Client: The target is a PilZ domain-containing protein from Desulfocurvibacter africanus: MVVGKERRRAYRISVPELRVRVAGYEYDFKAWDLSILGIGFMYGANPFRLAQILRLDLLEHSGIIVSGVDAIVSRMGAGVVGCAFLRLQASQQSAVEALVLRMQAEHIAQTGA

The starting binder is a nanobody: EVQLVESGGGTVQPGGSLRLSCEVSGTFFRVLYTGWDRQAPGKQRELVATIVITGTTIYADSVKGRFAISRDKDKNTVYLEMNNLKPEDTAVYYCDVRGVSTVGGDLFKSWGQGTQVTVSS

Predicted starting complex, target first:
Amino acid sequence: MVVGKERRRAYRISVPELRVRVAGYEYDFKAWDLSILGIGFMYGANPFRLAQILRLDLLEHSGIIVSGVDAIVSRMGAGVVGCAFLRLQASQQSAVEALVLRMQAEHIAQTGA
Amino acid sequence: EVQLVESGGGTVQPGGSLRLSCEVSGTFFRVLYTGWDRQAPGKQRELVATIVITGTTIYADSVKGRFAISRDKDKNTVYLEMNNLKPEDTAVYYCDVRGVSTVGGDLFKSWGQGTQVTVSS
């Protein structure tokens, strides 16, 4: 629970269609979930650690959606690494917000809800 | 829950110094990073300084060499030492916390009401 002057909603959406590229790795990791505050991705053997700073690209089938995003590893478990975005540039922030809105709209259309 | 208490603002002459404090308290969360943002009238909110839980610090170019962010290792208190202050540093300064709940692992962002810093010639 967050108590403060303003609380940002961190509703997470499942985004298995997205990929995450981590600087220093040759693989594109399957995304798990996404919010305006962060992204989770999957892998088998976990080479990452809590509080590690990563540089990420967020990808879709056709290419990079958002590049060079700094993020901090916030949690790990059950084959998923969760990351919080760190110091997004204005263009990165706009791109992430647009991506979240688009994914939410596509999810609603798919489920008929 | 998370509570933030900001303090240390005020009015100073150009070239002066101030120390801002942000005490973060509460239970069932971990802080990932804490920072200071500022907003002057008619301007966009600007990142000023960030300290990550590991101790790494990041500064806006406009304050590098003049401001120093630090954390009290025995407490969740973050300080911003502001030196050689200039009229363009006049703004409301907000302590901004990014964390993760230890229950469920949800991310959150929280900030306080802000503290006014005025640098007047």
């Amino acid at each position: 629970m967050v108590v403060g002057k303003e609380r940002r909603r961190a509703y997470r959406i499942s985004v298995p269609e997205l990929r995450v590229r981590v600087a220093g790795y040759e693989y594109d990791f399957k995304a798990w979930d996404l919010s305006i505050l962060g992204i989770g991705f999957m892998y088998g053997a976990n080479p990452f650690r809590l509080a590690q700073i990563l540089r990420l690209d967020l990808l879709e089938h056709s290419g990079i959606i958002v590049s060079g995003v700094d993020a901090i590893v916030s949690r790990m478990g059950a084959g998923v690494v969760g990351c919080a975005f760190l110091r997004l540039q204005a263009s990165q922030q706009s791109a992430v917000e647009a991506l979240v809105l688009r994914m939410q709209a596509e999810h609603i259309a798919q489920t008929g809800a | 829950e998370v509570q933030l208490v900001e303090s240390g603002g005020g009015t100073v002459q150009p070239g002066g110094s101030l120390r801002l404090s942000c005490e973060v308290s509460g239970t069932f969360f971990r802080v990932l990073y804490t920072g200071w943002d500022r907003q002057a009238p008619g301007k966009q909110r600007e990142l000023v300084a960030t300290i990550v839980i590991t101790g790494t610090t990041i500064y806006a170019d406009s304050v590098k060499g003049r401001f120093a962010i630090s954390r009290d290792k025995d407490k969740n208190t973050v300080y911003l030492e502001m030196n050689n202050l200039k009229p363009e540093d006049t703004a409301v300064y907000y302590c901004d916390v990014r964390g993760v709940s230890t229950v469920g692992g949800d991310l959150f962002k929280s900030w306080g009401q802000g503290t006014q810093v005025t640098v007047s010639s």

Where do they meet?

Consultant: On target strands and loops that include an arginine-rich stretch (Arg7, Arg8, Arg9, Arg12), hydrophobic Leu37, Ile72, Ala84 and Leu86, and Arg87. Numbering is sequential along each chain, not an antibody scheme. All structures and binding effects here are computed, and none is measured. Each round swaps binder residues in the reference, the best design so far.

Client: How do Tyr33Leu, Gly104Asp and Asp106Glu affect the bound state?

Consultant: It is predicted to be destabilised. In CDR1, Leu33 still touches target Leu86 but loses tyrosine's contact with Ile72 and hydrogen bond to the Phe85 backbone. In CDR3, Asp104 pairs with target Arg9 and Glu106 keeps the Arg12 salt bridge, apparently without compensating.

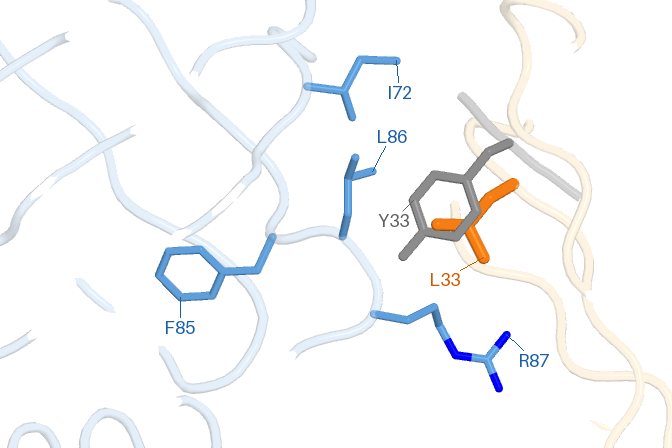
Tyr33Leu near target Ile72, Phe85 and Leu86, with old side chains gray, new ones orange and target residues blue. These views use one predicted model apiece and draw its polar contacts as dashes; the text goes by what most predictions agree on, which may be fewer bonds.

Client: Does the variant with Tyr33Trp, Arg98Lys and Gly105Ser bind more tightly than the reference?

Consultant: No, predicted binding is far weaker, with no reliable pose. Tyr33 and CDR3's Arg98 both hydrogen-bond to the target's Phe85 backbone in the reference, so changing them together may unsettle that anchor.

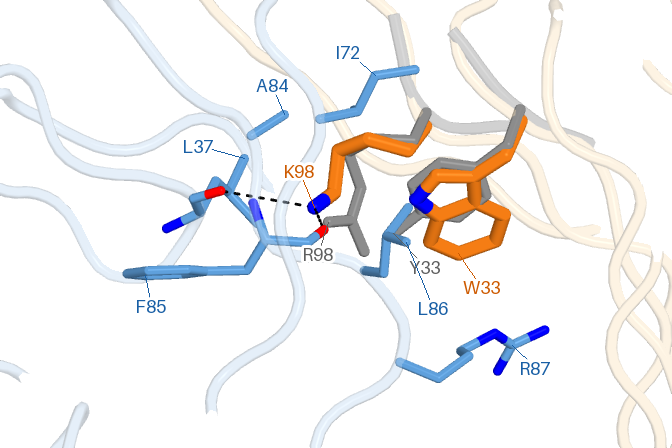
Tyr33Trp and Arg98Lys near target Leu37, Phe85 and Leu86.

Client: How does binding shift, if at all, with Arg98Tyr, Leu107Arg and Ser110Asp?

Consultant: It shifts sharply downward in the prediction, and the placement is uncertain. CDR3's Leu107 normally rests on target Leu37 and Ala84, a greasy patch that probably suits a charge poorly, though Arg98 is lost too.

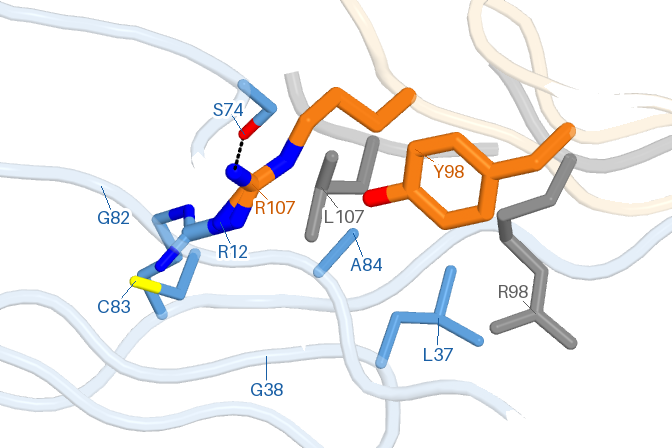
Leu107Arg and Arg98Tyr near target Leu37, Ser74 and Ala84.

Client: What do Tyr33His and Val100Thr do to the bound state?

Consultant: They are predicted to destabilise it greatly, leaving no dependable pose. Val100 only grazes target Ser74, so I suspect the smaller, more polar histidine, which may cover target Ile72 and Leu86 poorly.

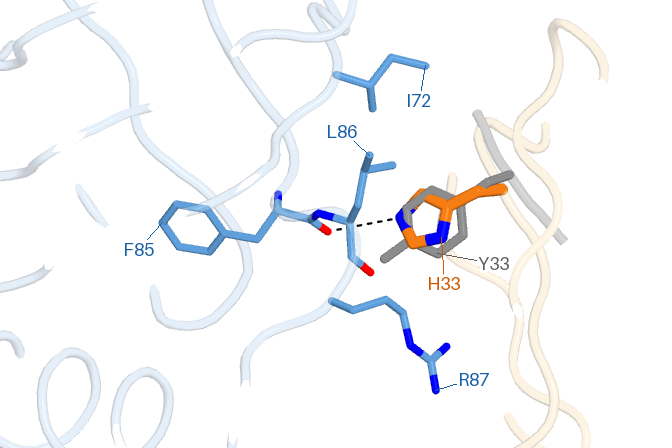
Tyr33His near target Ile72, Phe85 and Leu86.

Client: Is binding tighter with Leu107Thr and Lys109Arg?

Consultant: No, it is computed to be much weaker, and the pose is unresolved. Threonine offers target Leu37 and Ala84 less hydrophobic surface, while Arg109 would keep a positive charge beside target Arg8.

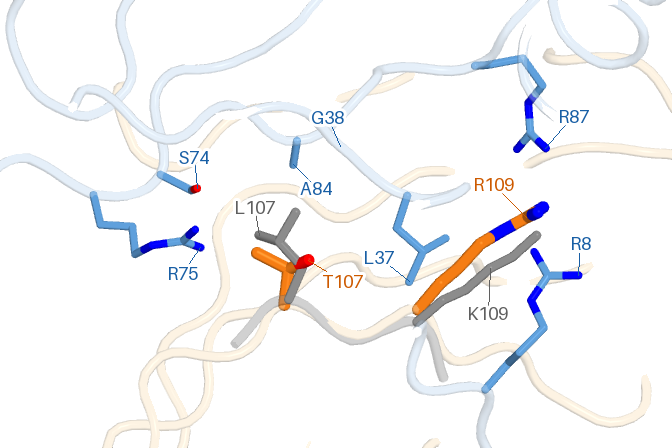
Leu107Thr and Lys109Arg near target Arg8, Leu37 and Ala84.

Client: Which way does binding move with Gly105Tyr, Phe108Val and Ser110Val?

Consultant: Steeply downward, as modelled, without a trustworthy pose. All three original residues only brush the target, so contacts don't explain it. CDR3 may need glycine's flexibility at 105.

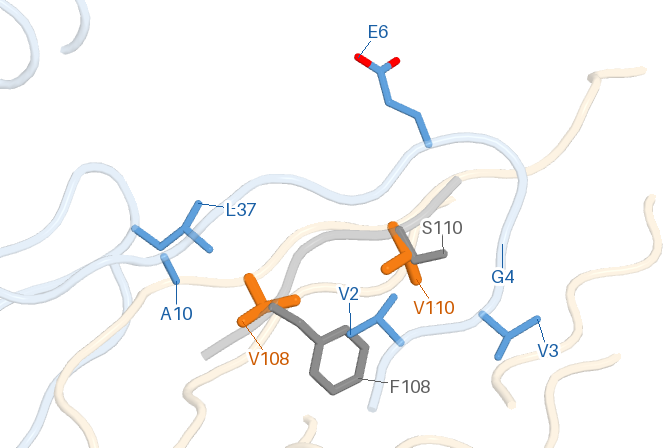
Ser110Val and Phe108Val, laid onto the earlier design's pose, near target Gly4, Glu6 and Leu37.

Client: How does the bound state respond to Arg30Val, Gly105Trp and Leu107Tyr?

Consultant: It is predicted to be strongly destabilised, with no credible placement. Valine cannot reproduce the side-chain bond from CDR1's Arg30 to the target's Ser74 backbone, and two large rings may crowd CDR3.

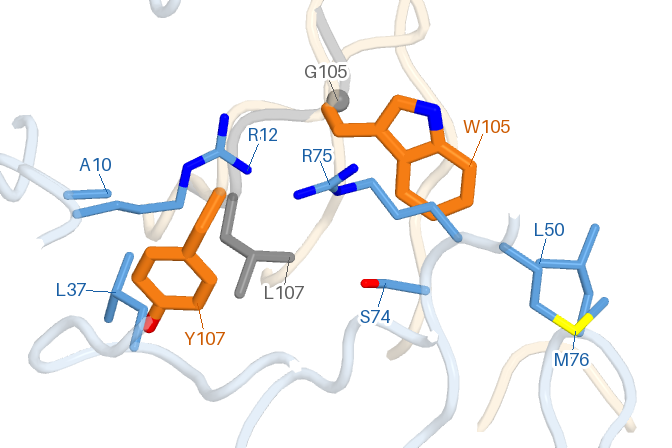
Leu107Tyr and Gly105Trp, laid onto the earlier design's pose, near target Arg12, Leu37 and Arg75.

Client: Do Tyr33Trp, Ser101Asp and Lys109Glu give tighter binding?

Consultant: Yes, predicted binding is tighter, and this becomes the reference. Lys109 sat against a like charge, target Arg8; Glu109 packs against that residue and makes a backbone-to-backbone hydrogen bond with it. Position 101, previously without steady contact, now forms salt bridges with target Arg7 and Arg9. Trp33 gives up target Ile72 and the Phe85 bond to lie on Leu86 and Arg87, and binder Asp37 and Thr50 also engage Arg87. Better charge matching is a plausible reason, though no swap is isolated.

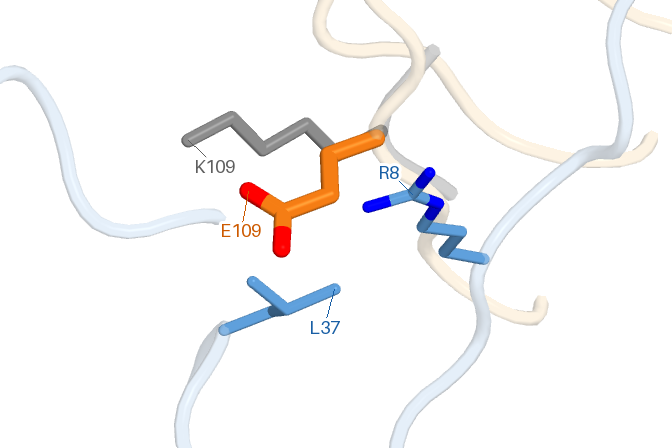
Lys109Glu near target Arg8 and Leu37.

Client: Does binding shift with Leu32Ala, Arg98His and Asp106Trp?

Consultant: It is predicted to fall a long way, and no pose is convincing. Three contacts are at stake: Leu32 on target Ile72 and Ser74, Arg98's bond to Phe85, and Asp106's salt bridge with Arg12.

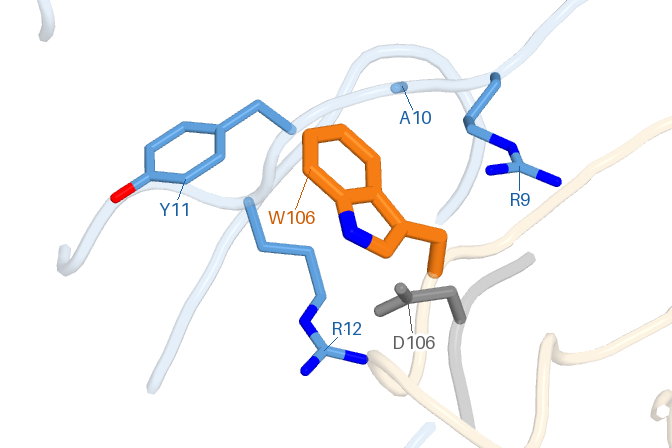
Asp106Trp near target Arg9, Tyr11 and Arg12.

Client: What is the impact of Phe29Trp, Val52Met and Asp96Thr on the bound state?

Consultant: It is heavily destabilised in the model, and the binder moves. Position 29 leaves target Arg7 for Leu50, Ala51 and Ser74, while Met52 in CDR2 touches both Leu86 and Arg87. Target Arg87 loses its salt bridges with binder Asp96 and Asp37, which the new packing seemingly cannot replace.

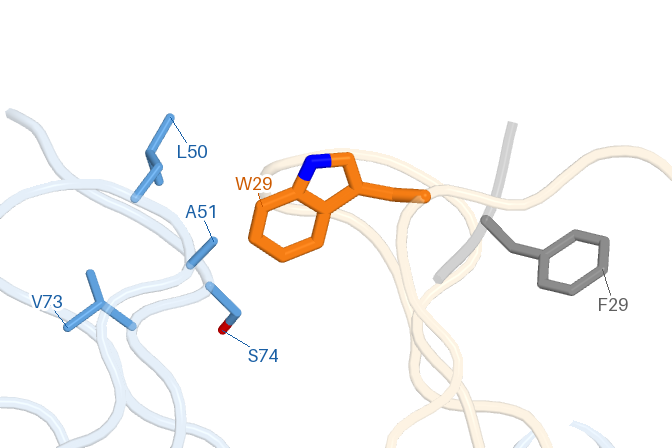
Phe29Trp, with the old binder laid onto the new pose, near target Leu50, Ala51 and Ser74.

Client: With Gly104Asp, Leu107Ile and Phe108Ile, does it bind more tightly?

Consultant: No, binding is expected to be weaker. Ile107 keeps target Leu37 and Ala84, Ile108 keeps Arg9 but loses Arg7, and Asp104 gains a salt bridge with Arg9. Contacts don't clearly explain the loss, but both Asp104 variants fare worse despite that bridge.

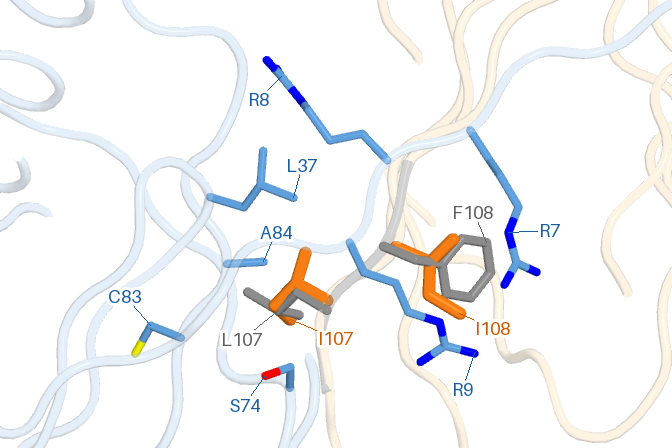
Leu107Ile and Phe108Ile near target Arg7, Arg9, Leu37 and Ala84.

Client: How does binding shift with Ile53Leu and Asp96Thr?

Consultant: Far downward, by prediction. Leu53 in CDR2 makes fuller contact with target Ala51, but Thr96 drops the Arg87 salt bridge, and binder Arg98 ends up near positively charged target Arg8. Two large losses now share Asp96Thr, suggesting that this acid matters.

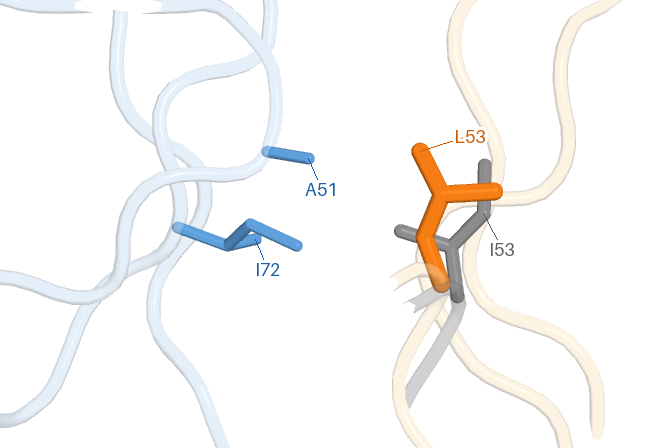
Ile53Leu near target Ala51 and Ile72.

Client: How would you characterise the bound state with Phe28Gly and Arg98Met?

Consultant: It is predicted to be stabilised, and both swaps enter the reference. Met98 trades arginine's bond to the target's Phe85 backbone for packing on Leu37 and Ala84. Binder Trp33 now bonds to that backbone, and binder Trp36 gains a backbone hydrogen bond to target Arg87. In CDR1, position 28 loses its backbone bond to target Arg7. A flexible, uncharged chain probably suits this hydrophobic patch amid arginines, though Gly28 may contribute.

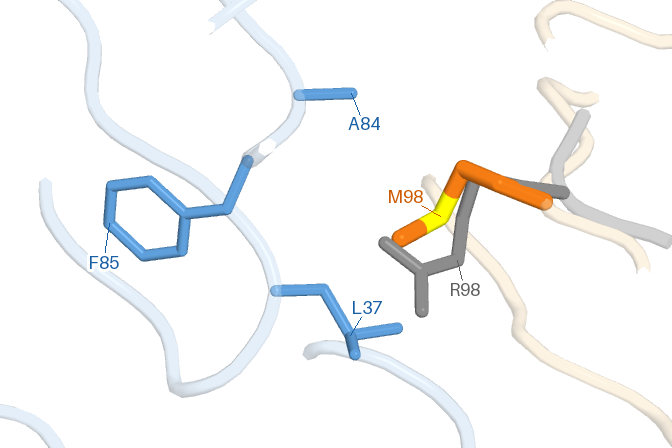
Arg98Met near target Leu37, Ala84 and Phe85.

Client: Does the Val100Ile and Phe108Ser variant bind more tightly?

Consultant: No, predicted binding is essentially unchanged, so the reference stays. Ile100 sits more fully on target Ser74, and position 108 moves from Glu6 to Arg9. Lost packing elsewhere, including binder Leu32 on target Ile72, may offset any gain.

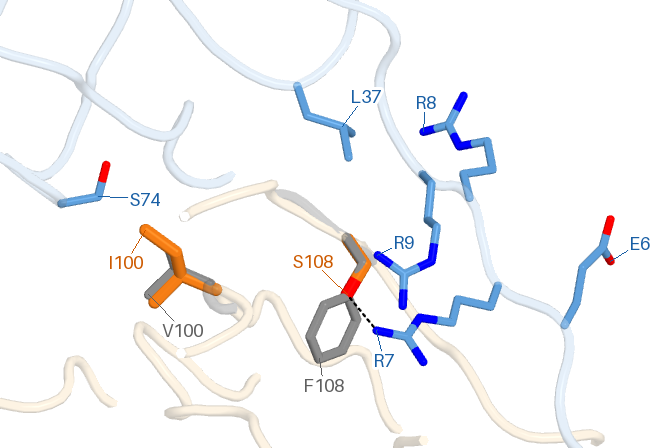
Phe108Ser and Val100Ile near target Glu6, Arg9 and Ser74.

Client: Is there any shift with Thr54Tyr and Asp106Tyr?

Consultant: A large downward one is predicted. Tyr54 in CDR2 settles against target Ala51, while Tyr106 exchanges the Arg12 salt bridge for packing on Arg9. A ring is probably a poor substitute for that charge pair.

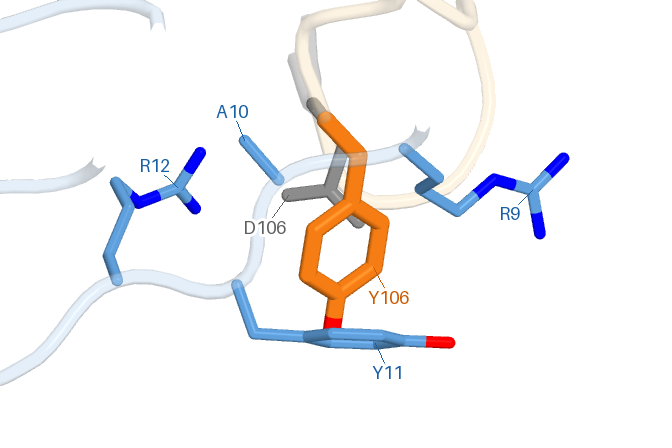
Asp106Tyr near target Arg9, Tyr11 and Arg12.

Client: What happens to the bound state with Val100Ile, Val103Arg and Phe108Ser?

Consultant: It is about unaltered in the prediction. Ile100 reaches target Ser74 and Arg75, Arg103 finds no steady partner, like valine before it, and Ser108 only skims the surface. Binder Asp101 loses its bridge to target Arg9 with little net effect.

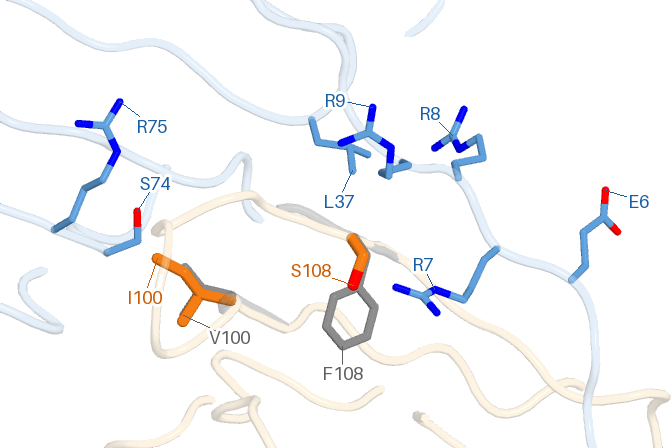
Phe108Ser and Val100Ile near target Glu6, Ser74 and Arg75.

Client: Do Thr34Ser, Gly104Thr and Phe108Ser tighten binding?

Consultant: No, computed binding stays much the same. Position 34 remains without steady contact, 104 still just brushes target Arg12, and Ser108 adds a hydrogen bond to Glu6. Binder Arg30 and Asp101 lose their bonds to target Ser74 and Arg9. Three level results with Ser108 suggest the ring is dispensable.

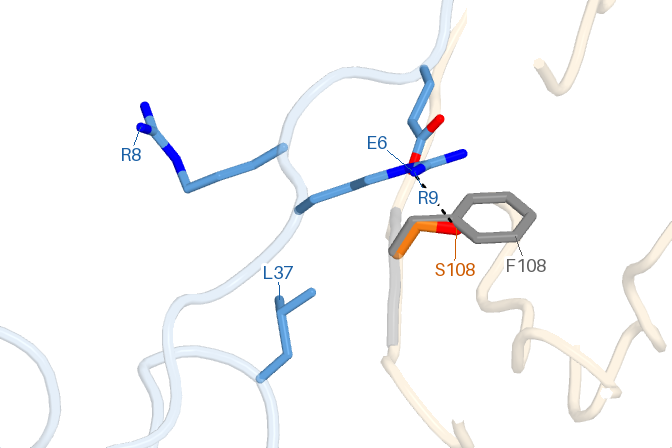
Phe108Ser near target Glu6, Arg8 and Arg9.

Client: Where does binding go with Met98Tyr and Phe108Leu?

Consultant: Sharply down, according to the prediction. Tyr98 keeps target Leu37 and Ala84 and bonds to the Leu37 backbone, while position 108 moves from Glu6 to Arg9. However, binder Trp33 loses its bond to target Phe85, and Val52 comes off Leu86. The rigid ring at 98 may displace those contacts.

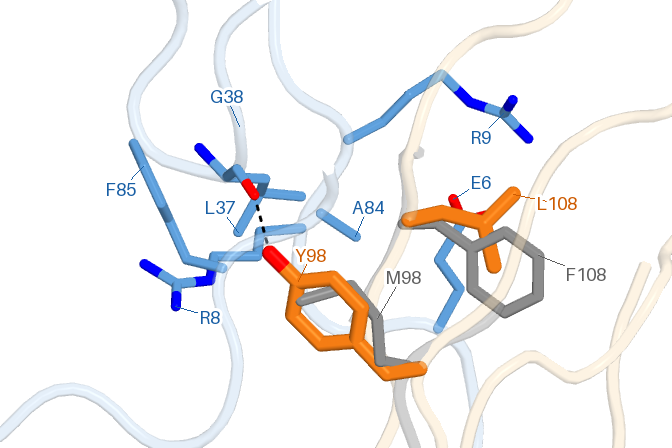
Met98Tyr and Phe108Leu near target Arg9, Leu37, Ala84 and Phe85.

Client: Which design is best overall?

Consultant: The one carrying Phe28Gly, Tyr33Trp, Arg98Met, Ser101Asp and Lys109Glu. It is predicted to bind far better than the start, with a confidently modelled interface: EVQLVESGGGTVQPGGSLRLSCEVSGTGFRVLWTGWDRQAPGKQRELVATIVITGTTIYADSVKGRFAISRDKDKNTVYLEMNNLKPEDTAVYYCDVMGVDTVGGDLFESWGQGTQVTVSS

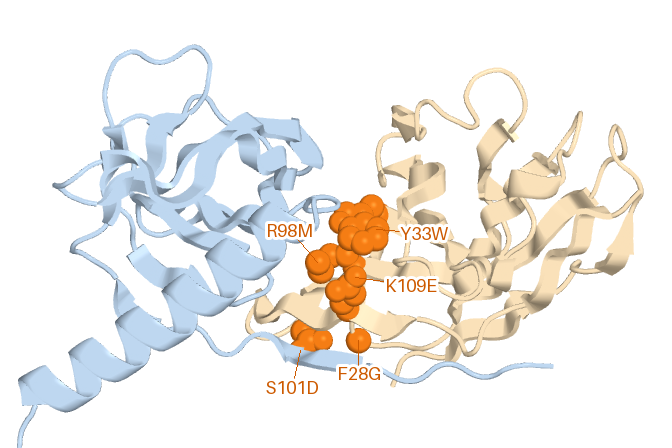
The whole final complex, with the target pale blue, the binder pale orange and side chains that differ from the start as orange spheres.

Client: So what does this target want from a binder?

Consultant: The predictions favor a hydrophobic centre bordered by acids, though every swap comes with others, so individual roles are inferred. At the centre, binder Met98 and Leu107 cover target Leu37 and Ala84, and Leu32 rests on Ile72. Position 33 suits a large aromatic hydrogen-bond donor, here tryptophan, which lies on target Leu86 and bonds to the Phe85 backbone.

Around them, the target's arginines get acidic partners: binder Asp37 and Asp96 for Arg87, Asp101 for Arg9, Asp106 for Arg12, and Glu109 for Arg8. Glu109 and binder Leu4 also pair backbone to backbone with the target's N-terminal stretch. Binder positions 100 and 103 look tolerant, as does serine at 108.

The predictions argue against removing the acids at 96 or 106, placing positive charge near target Arg8, shrinking 33, putting rings at 98, or replacing Gly105 or Leu107. Acids also need the right position: Asp104 forms a salt bridge, yet appears only in designs predicted to bind more weakly.